The target was ependymin from Clupea harengus.

Target sequence: EHQPCRPPPQTHGNLWVTAAKGAPASVGEFNYDSQARKLHFKDDALHVNKTDHLEMLIFFEEGIFYDIDSHNQSCHKKTLQSTYHCLEVPPNATHVTEGYLGSEFIGDQGVRMRKWRKRVPELDGVVTVATTSCGCVTLFATLFTDSNDVLVFNFLDVEMKVKNPLEVFVPPSYCDGVALEEEGDTFFGLFH

Starting binder sequence: MKTIQELLDELAIKVIEAFKNSEGMSEEEIREIVKKLVEEFIEELDDPSLTVPWFLLFKPNGRATLDVNVIDPEDEDEKNYRIYLRR

Modelled complex:
Amino acid sequence: EHQPCRPPPQTHGNLWVTAAKGAPASVGEFNYDSQARKLHFKDDALHVNKTDHLEMLIFFEEGIFYDIDSHNQSCHKKTLQSTYHCLEVPPNATHVTEGYLGSEFIGDQGVRMRKWRKRVPELDGVVTVATTSCGCVTLFATLFTDSNDVLVFNFLDVEMKVKNPLEVFVPPSYCDGVALEEEGDTFFGLFH
Amino acid sequence: MKTIQELLDELAIKVIEAFKNSEGMSEEEIREIVKKLVEEFIEELDDPSLTVPWFLLFKPNGRATLDVNVIDPEDEDEKNYRIYLRR
């Protein structure tokens, strides 16, 4: 019986999040610390045709996140509705298959991968996560909900380090002293 | 009948060749060519229960990556496919 692998402790890369039917996408840069359970995401407004920039600093252990607008130097501190995320293989996930992400036959293509699945009652959904066979680097994740909404998380150019490790998970100074607001949605919940 | 994997492999061959032949084209022109190839794949797939979110990411070194996902929301199943592009 296969056991879910443990993710690299720190990763950085590009993340492209889409709804299955092509409704608005977020694409940007992420930094993830799997041991401290922290995520920083900053979208690239030029690629998503938005007037507002999306920047989030999420502390899964504490159950809070900061919704940051560095352009306006504004910051909102909010309670997470759910601490669930698709950034790594969930605990007790079921091994689904081994195979290739891409072509097995075309030279310089394809990545050997393992796929894992878990029903997540807290989200009324199923998550599938695919990782590299060696190293447990997340390649993509798919979240299916009971409402037939599907979110696809595509992880690209992933490196096993974070950018600016002393600063990346530190809220900007204008977040100091902000009051905790009611629950808010992260992009993990925006496409319900 | 061709499997989803076989159709994706055929798409990959076409996109790789188109990207190799893209010297002098803008990113928008390349996106339009890739869009047409993906649309032909979707037509050949011929299954309205499936959705196919995809995206093309250009890199600074003149390379690109195309991700194509074939999603079956009813069966909670997916096929993910990544194509690395270089000239």

All structures and binding changes described here were computed by a model, not measured.

## Mutant 1: T51I+T65W+R82Q

The T51I+T65W+R82Q variant was predicted to bind far worse than the starting design, which remained the incumbent, or best design so far. In binder strand 3, R82 had lain against target L101 and L156 and hydrogen-bonded to the backbone of L139 and F155, whereas the shorter glutamine only grazed the surface. Binder W65 exchanged target L156 for D157, and I51 settled against target A20. Losing the arginine's bonds was a plausible cause, though it was not isolated.

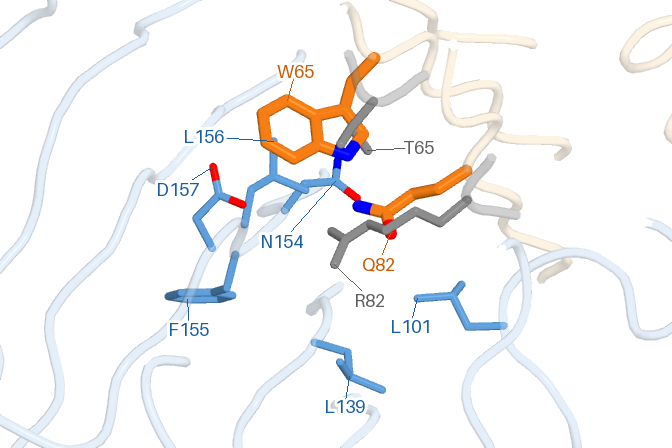
R82Q and T65W near target L101, L139, F155, L156 and D157, with old side chains gray, new ones orange and target residues blue. Throughout, dashed lines are the polar contacts of just the one model drawn; a bond that most other predictions lack is treated as absent in the text.

## Mutant 2: D9Y+N69S+E76Q

The binder bearing D9Y+N69S+E76Q was predicted to hold the target less well than the incumbent. Its Y9, in helix 1, rested against target S103 and I106, but S69 in strand 2 lost the hydrogen bond to target N154. Binder Q76 traded a salt bridge with target R119 for another hydrogen bond to R117. The added contacts apparently did not cover the losses.

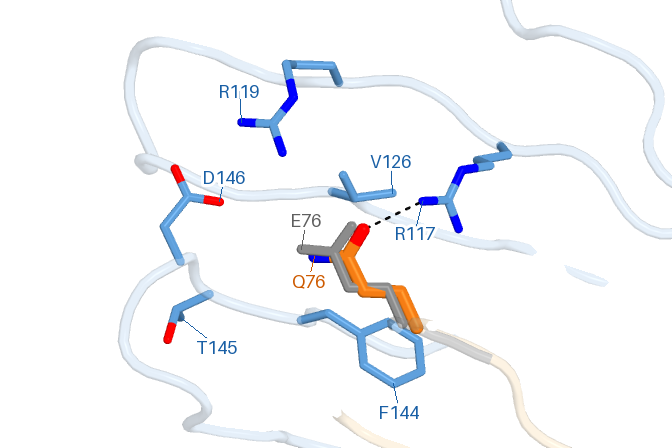
E76Q beside target R117, R119, V126 and F144.

## Mutant 3: P53K+F55Y

With P53K+F55Y, predicted binding was greatly diminished. In binder strand 1, F55 had covered target W16, N154 and L156, while P53 skirted target T18, A20 and V152. The mutant could not be placed reliably, so no new contacts were available to explain the decline.

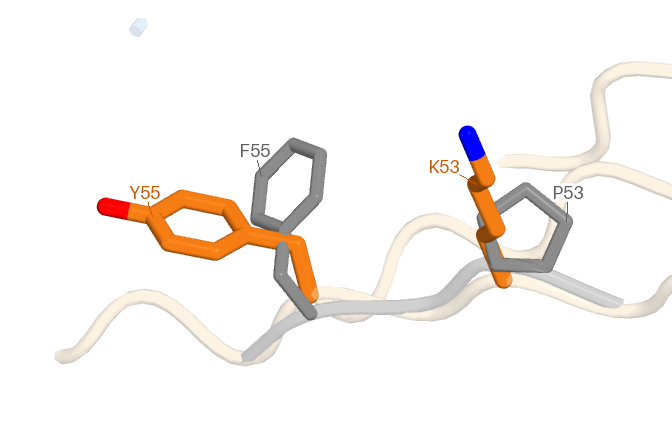
F55Y and P53K, with the old binder superimposed on the new pose.

## Mutant 4: I16Y+T65F+N80I

The I16Y+T65F+N80I variant bound about as well as the incumbent in the model and was not retained. Binder I80 added target L101 to its F140 contact, and binder F65 reached target D157 as well as L156. In helix 1, Y16 shifted from target Q109 to I106, which binder I13 released. The extra nonpolar bulk brought no evident net benefit.

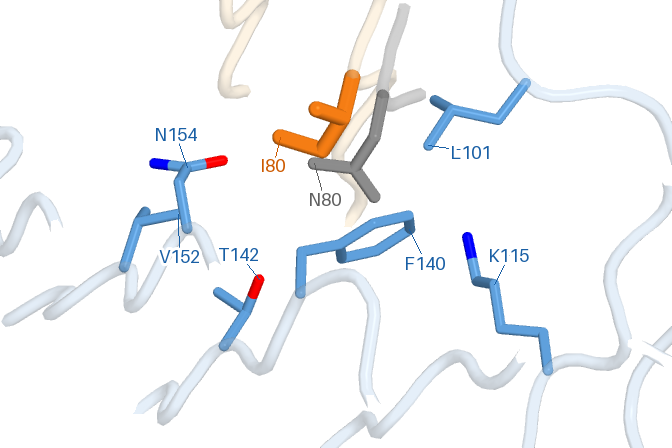
N80I among target L101, F140, T142 and N154.

## Mutant 5: F55I+N69W+Y84L

The binder carrying F55I+N69W+Y84L was expected to attach more weakly than the incumbent. Its W69 spread across target W16, F140, T142 and V152 and still hydrogen-bonded to N154. However, binder I55 gave up target N154 and L156 while gaining V27, and binder L84 lost its packing against target Q109 and V111. Removing two aromatic rings may have cost more than the tryptophan supplied.

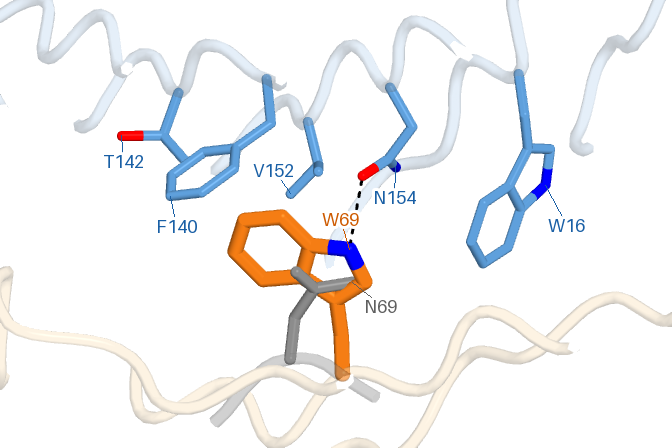
N69W with target W16, F140, T142, V152 and N154.

## Mutant 6: M25K+E78V+N80K

M25K+E78V+N80K left computed binding essentially unaffected, and the incumbent stood. In binder strand 3, V78 lost the glutamate's salt bridge and backbone hydrogen bond with target K115 and made only marginal contact. Nearby K80 kept target F140, added L101 and hydrogen-bonded to N154, possibly in compensation. Binder loop position 25 had no stable target contact before or after.

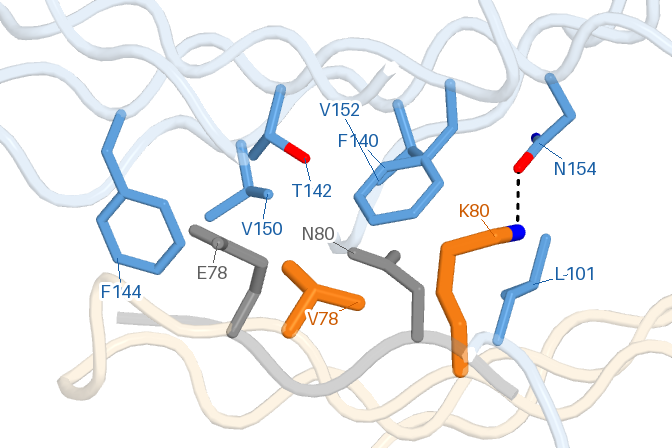
E78V and N80K facing target L101, F140, T142, F144 and N154.

## Mutant 7: P53S+F55E

The P53S+F55E variant was predicted to bind far worse than the incumbent. No dependable arrangement of the complex emerged. A carboxylate at binder position 55 would presumably suit target W16 and L156 poorly compared with a phenyl ring, but the serine's share could not be separated.

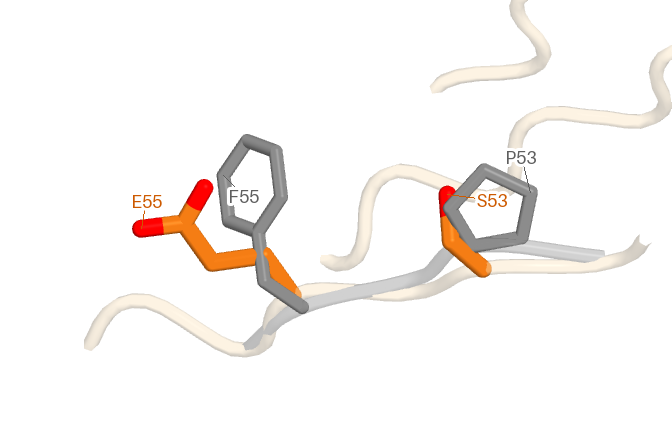
F55E and P53S, with the old binder overlaid on the new pose.

## Mutant 8: E76D+Y81Q+Y84V

The binder bearing E76D+Y81Q+Y84V held the target about as well as the incumbent in the model and was set aside. All three strand 3 side chains became smaller and lost some packing. Yet D76 and V84 kept their backbone hydrogen bonds to target R117 and Q109, respectively, and Q81 bonded to the backbone of target G102. These bonds may have helped the strand tolerate the changes.

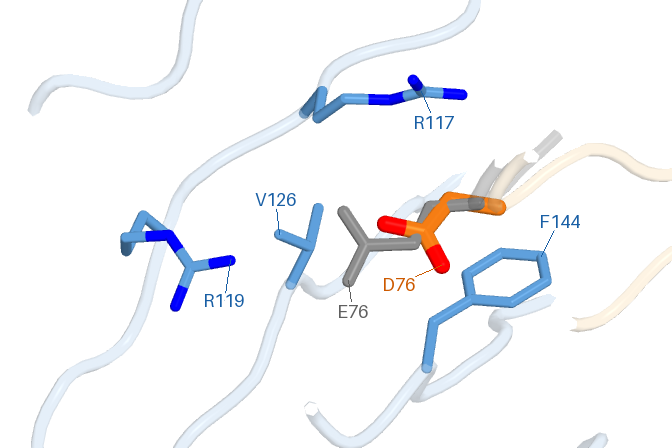
E76D near target R117, R119, V126 and F144.

## Mutant 9: F55Y+N80A

F55Y+N80A enhanced predicted binding, and this mutant became the incumbent. Binder Y55 stayed on target W16 but exchanged N154 and L156 for V27, while binder D67 gained contact with target W16 and L156. Binder A80 still met target F140, a ring that a methyl group may suit better than a polar amide. Neither mutation could be credited alone.

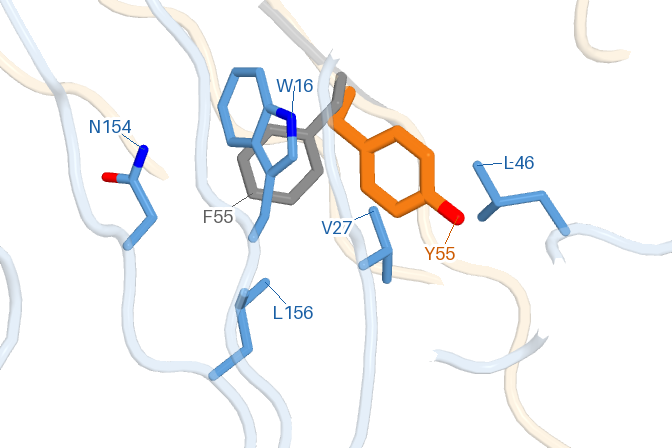
F55Y beside target W16, V27, N154 and L156.

## Mutant 10: A80V+Y81T

The A80V+Y81T variant was predicted to bind about as well as the incumbent, which was kept. Binder V80 reached target L101 in addition to F140, whereas T81 only brushed the target G102–S103 loop on which the tyrosine had rested. The gain and loss in packing may have cancelled.

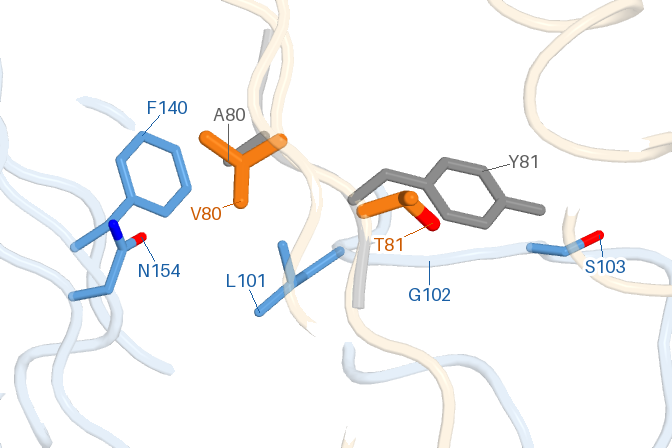
A80V and Y81T with target L101, G102, S103 and F140.

## Mutant 11: P53K+E76M

The binder carrying P53K+E76M was predicted to hold the target slightly better than the incumbent and replaced it. Its K53 touched target W16 and T18, as the proline had. Binder M76 kept target F144 and lost the backbone bond to R117, but removed a negative charge close to target D146, perhaps relieving repulsion. K53 and Y55, so unfavorable together in mutant 3, now coexisted in a binder with A80 and M76; the contacts did not explain the difference.

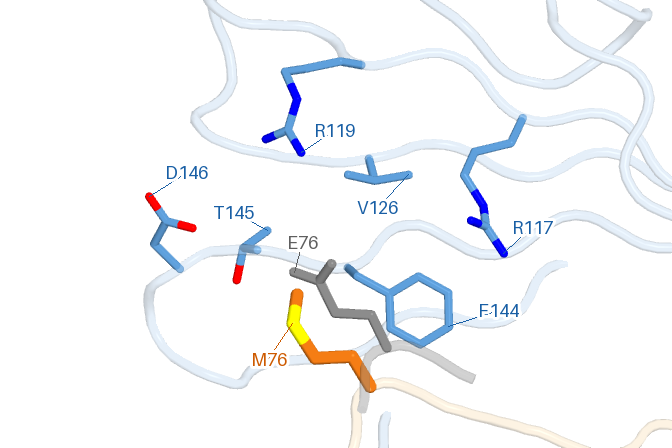
E76M near target R117, F144 and D146.

## Mutant 12: A80T+Y81Q

A80T+Y81Q diminished modelled binding relative to the incumbent. Binder T80 added target L101 but brought a hydroxyl into the nonpolar surroundings of F140. Binder Q81 hydrogen-bonded to the backbone of target G102 and left S103, which also lost its bond from binder D9. Since Y81Q had been tolerated in mutant 8, any penalty from it probably depended on context.

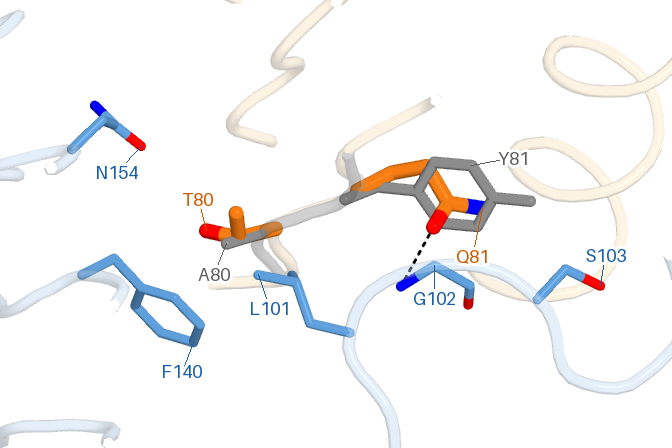
Y81Q and A80T beside target L101, G102, S103 and F140.

## Mutant 13: Y55P+M76G+E78S

The Y55P+M76G+E78S variant was expected to bind worse than the incumbent. Binder P55 retained only target W16, and G76 scarcely reached target F144. Binder S78 made a backbone hydrogen bond to target K115 but lost the salt bridge and the packing against F140, T142 and F144. Besides removing contact surface, proline and glycine may have destabilized their strands.

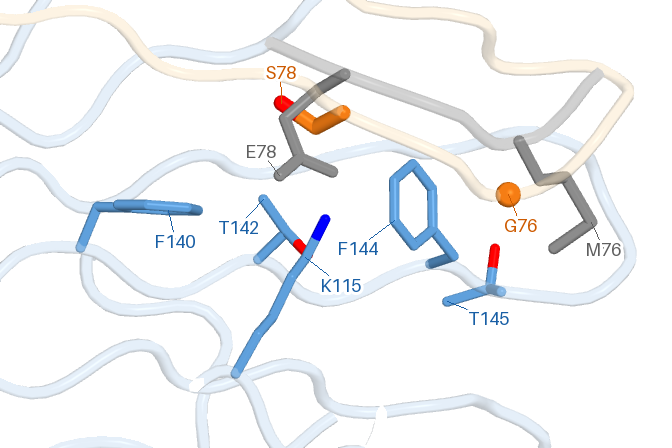
E78S and M76G opposite target K115, F140, T142 and F144.

## Mutant 14: K53Q+Y55T+R82I

The binder bearing K53Q+Y55T+R82I was predicted to attach far more weakly than the incumbent. Its Q53 gained hydrogen bonds to target T18 and A19, while T55 lost target V27 and L156. Binder I82 lay against target L101 and L156, but its hydrocarbon side chain could not bond to the backbone of L139 and F155. Together with mutant 1, this suggested an anchoring role for the arginine.

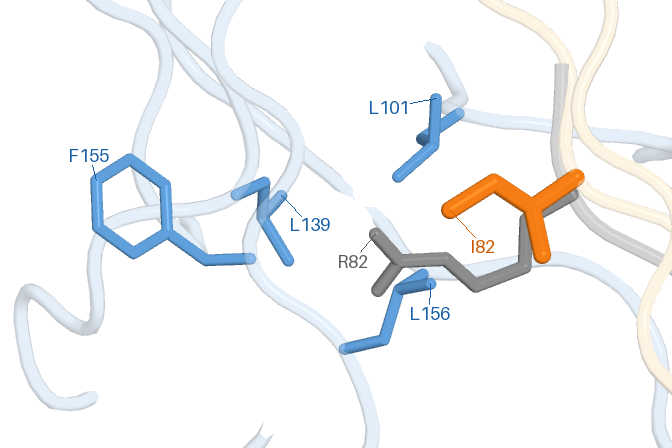
R82I with target L101, L139, F155 and L156.

## Mutant 15: I13L+V15A

Computed binding was largely unaffected by I13L+V15A, and neither mutation was kept. In binder helix 1, leucine preserved the isoleucine's nonpolar contact with target I106, as befitted a conservative exchange. Position 15 made no persistent contact with the target in either form.

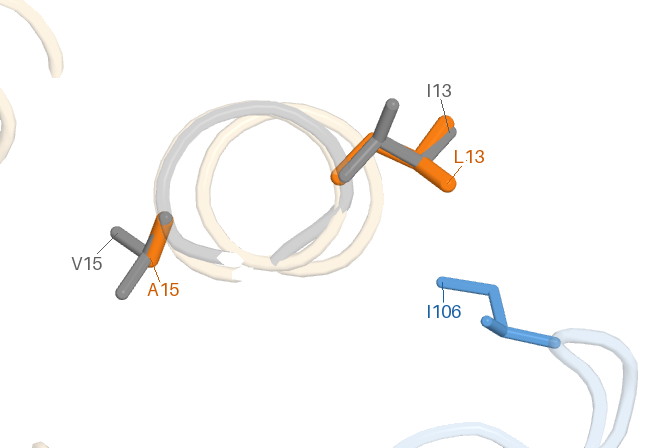
I13L and V15A, shown with target I106.

## Mutant 16: K53Y+N69I

The K53Y+N69I variant bound worse than the incumbent in the model. Binder Y53 added target V152 to W16 and T18, but I69 lost the hydrogen bond to target N154 and the contacts with W16 and V152. Serine, tryptophan and isoleucine at binder position 69 had now all accompanied declines, suggesting that asparagine's size and polarity both mattered, although none was tested alone.

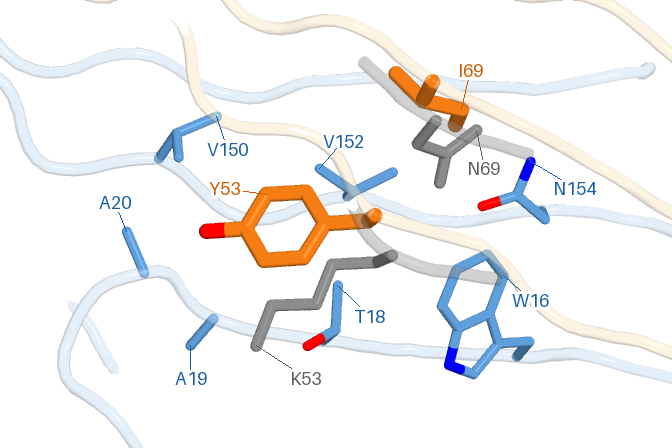
K53Y and N69I near target W16, T18, V152 and N154.

## Mutant 17: I4T+M76E+A80K

The binder carrying I4T+M76E+A80K was predicted to hold the target far less well than the incumbent. Its M76 and A80 had met target F144 and F140, respectively, while I4 in helix 1 had no lasting target partner. The mutant's placement was too uncertain to interpret. Both E76 and K80 had been tolerated in the binder of mutant 6, so charge beside these rings was not a sufficient explanation.

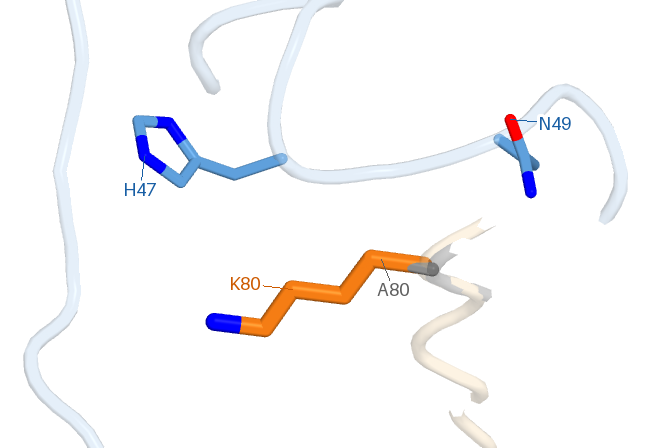
A80K with target H47 and N49, the old binder superimposed on the new pose.

## Mutant 18: E28D+E78V+Y84F

Predicted binding was enhanced by E28D+E78V+Y84F, which became the incumbent. Binder V78 gave up the salt bridge with target K115 and fitted against T142, F144 and V152, a largely nonpolar patch suited to valine. It had only grazed this patch in mutant 6, so its fit probably depended on neighboring residues. Binder F84 kept target V111 and the backbone bond to Q109, and now also rested on Q109. D28, in binder helix 2, made no consistent target contact. The individual contributions remained unresolved.

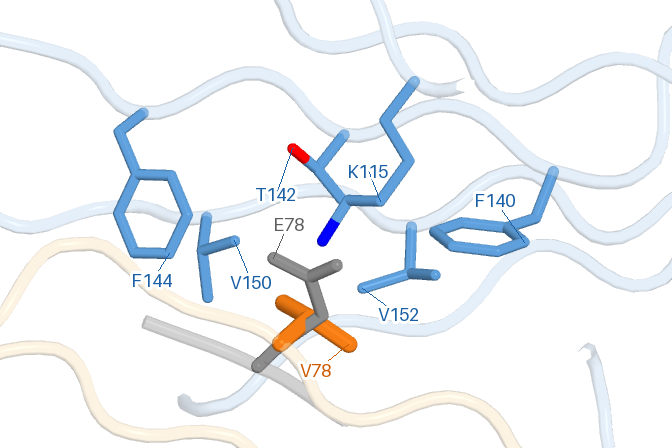
E78V among target K115, T142, F144 and V152.

## Mutant 19: K53W+I71A

The K53W+I71A variant was predicted to bind worse than the incumbent. In binder strand 2, I71 had spanned target A20, V150 and V152, all of which alanine relinquished. Binder W53 picked up target A20 and V152 and hydrogen-bonded to T18, but left W16, while binder L57 lost target N14 and L156. The tryptophan apparently could not replace the missing packing.

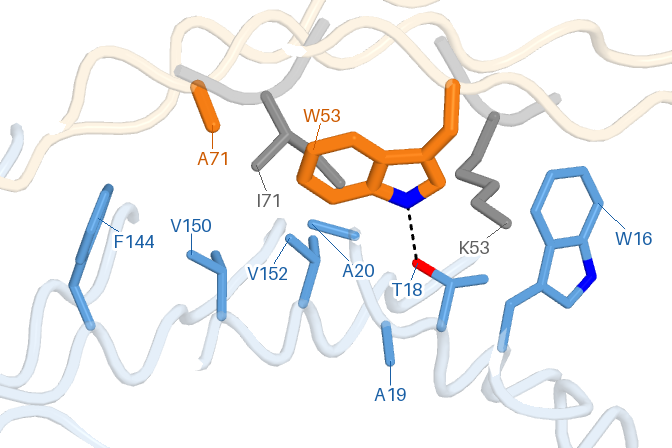
K53W and I71A near target W16, T18, A20, V150 and V152.

## The resulting interface

The best design was mutant 18, which carried E28D+P53K+F55Y+E76M+E78V+N80A+Y84F and was predicted to bind far better than the starting design.

Final binder sequence: MKTIQELLDELAIKVIEAFKNSEGMSEDEIREIVKKLVEEFIEELDDPSLTVKWYLLFKPNGRATLDVNVIDPEDMDVKAYRIFLRR

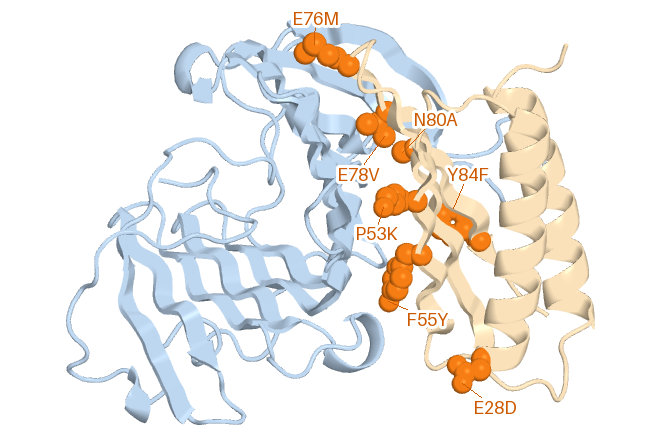
The final complex, with the target pale blue, the binder pale orange and side chains differing from the start as orange spheres.

Because mutations were always combined, preferences at single positions remained inferences. The predictions favored a largely nonpolar binder strand 3, with M76, V78 and a small A80 over target F140, T142, F144 and V152. Aromatic residues followed, Y81 against the target G102–S103 loop and F84 against target Q109 and V111, with R82 between them bonding to the backbone of target L139 and F155. In the other binder strands, the model favored an aromatic residue at 55 on target W16, asparagine at 69 bonded to target N154, and a bulky aliphatic residue at 71 over target A20, V150 and V152. Binder K59 and R86 added salt bridges to target D157 and D108, respectively.

The predictions argued most consistently against replacing binder R82 or N69 and removing the ring at position 55. On thinner evidence, they also discouraged shortening I71, trimming positions 76 and 78 to glycine and serine, and placing a negative charge close to target D146.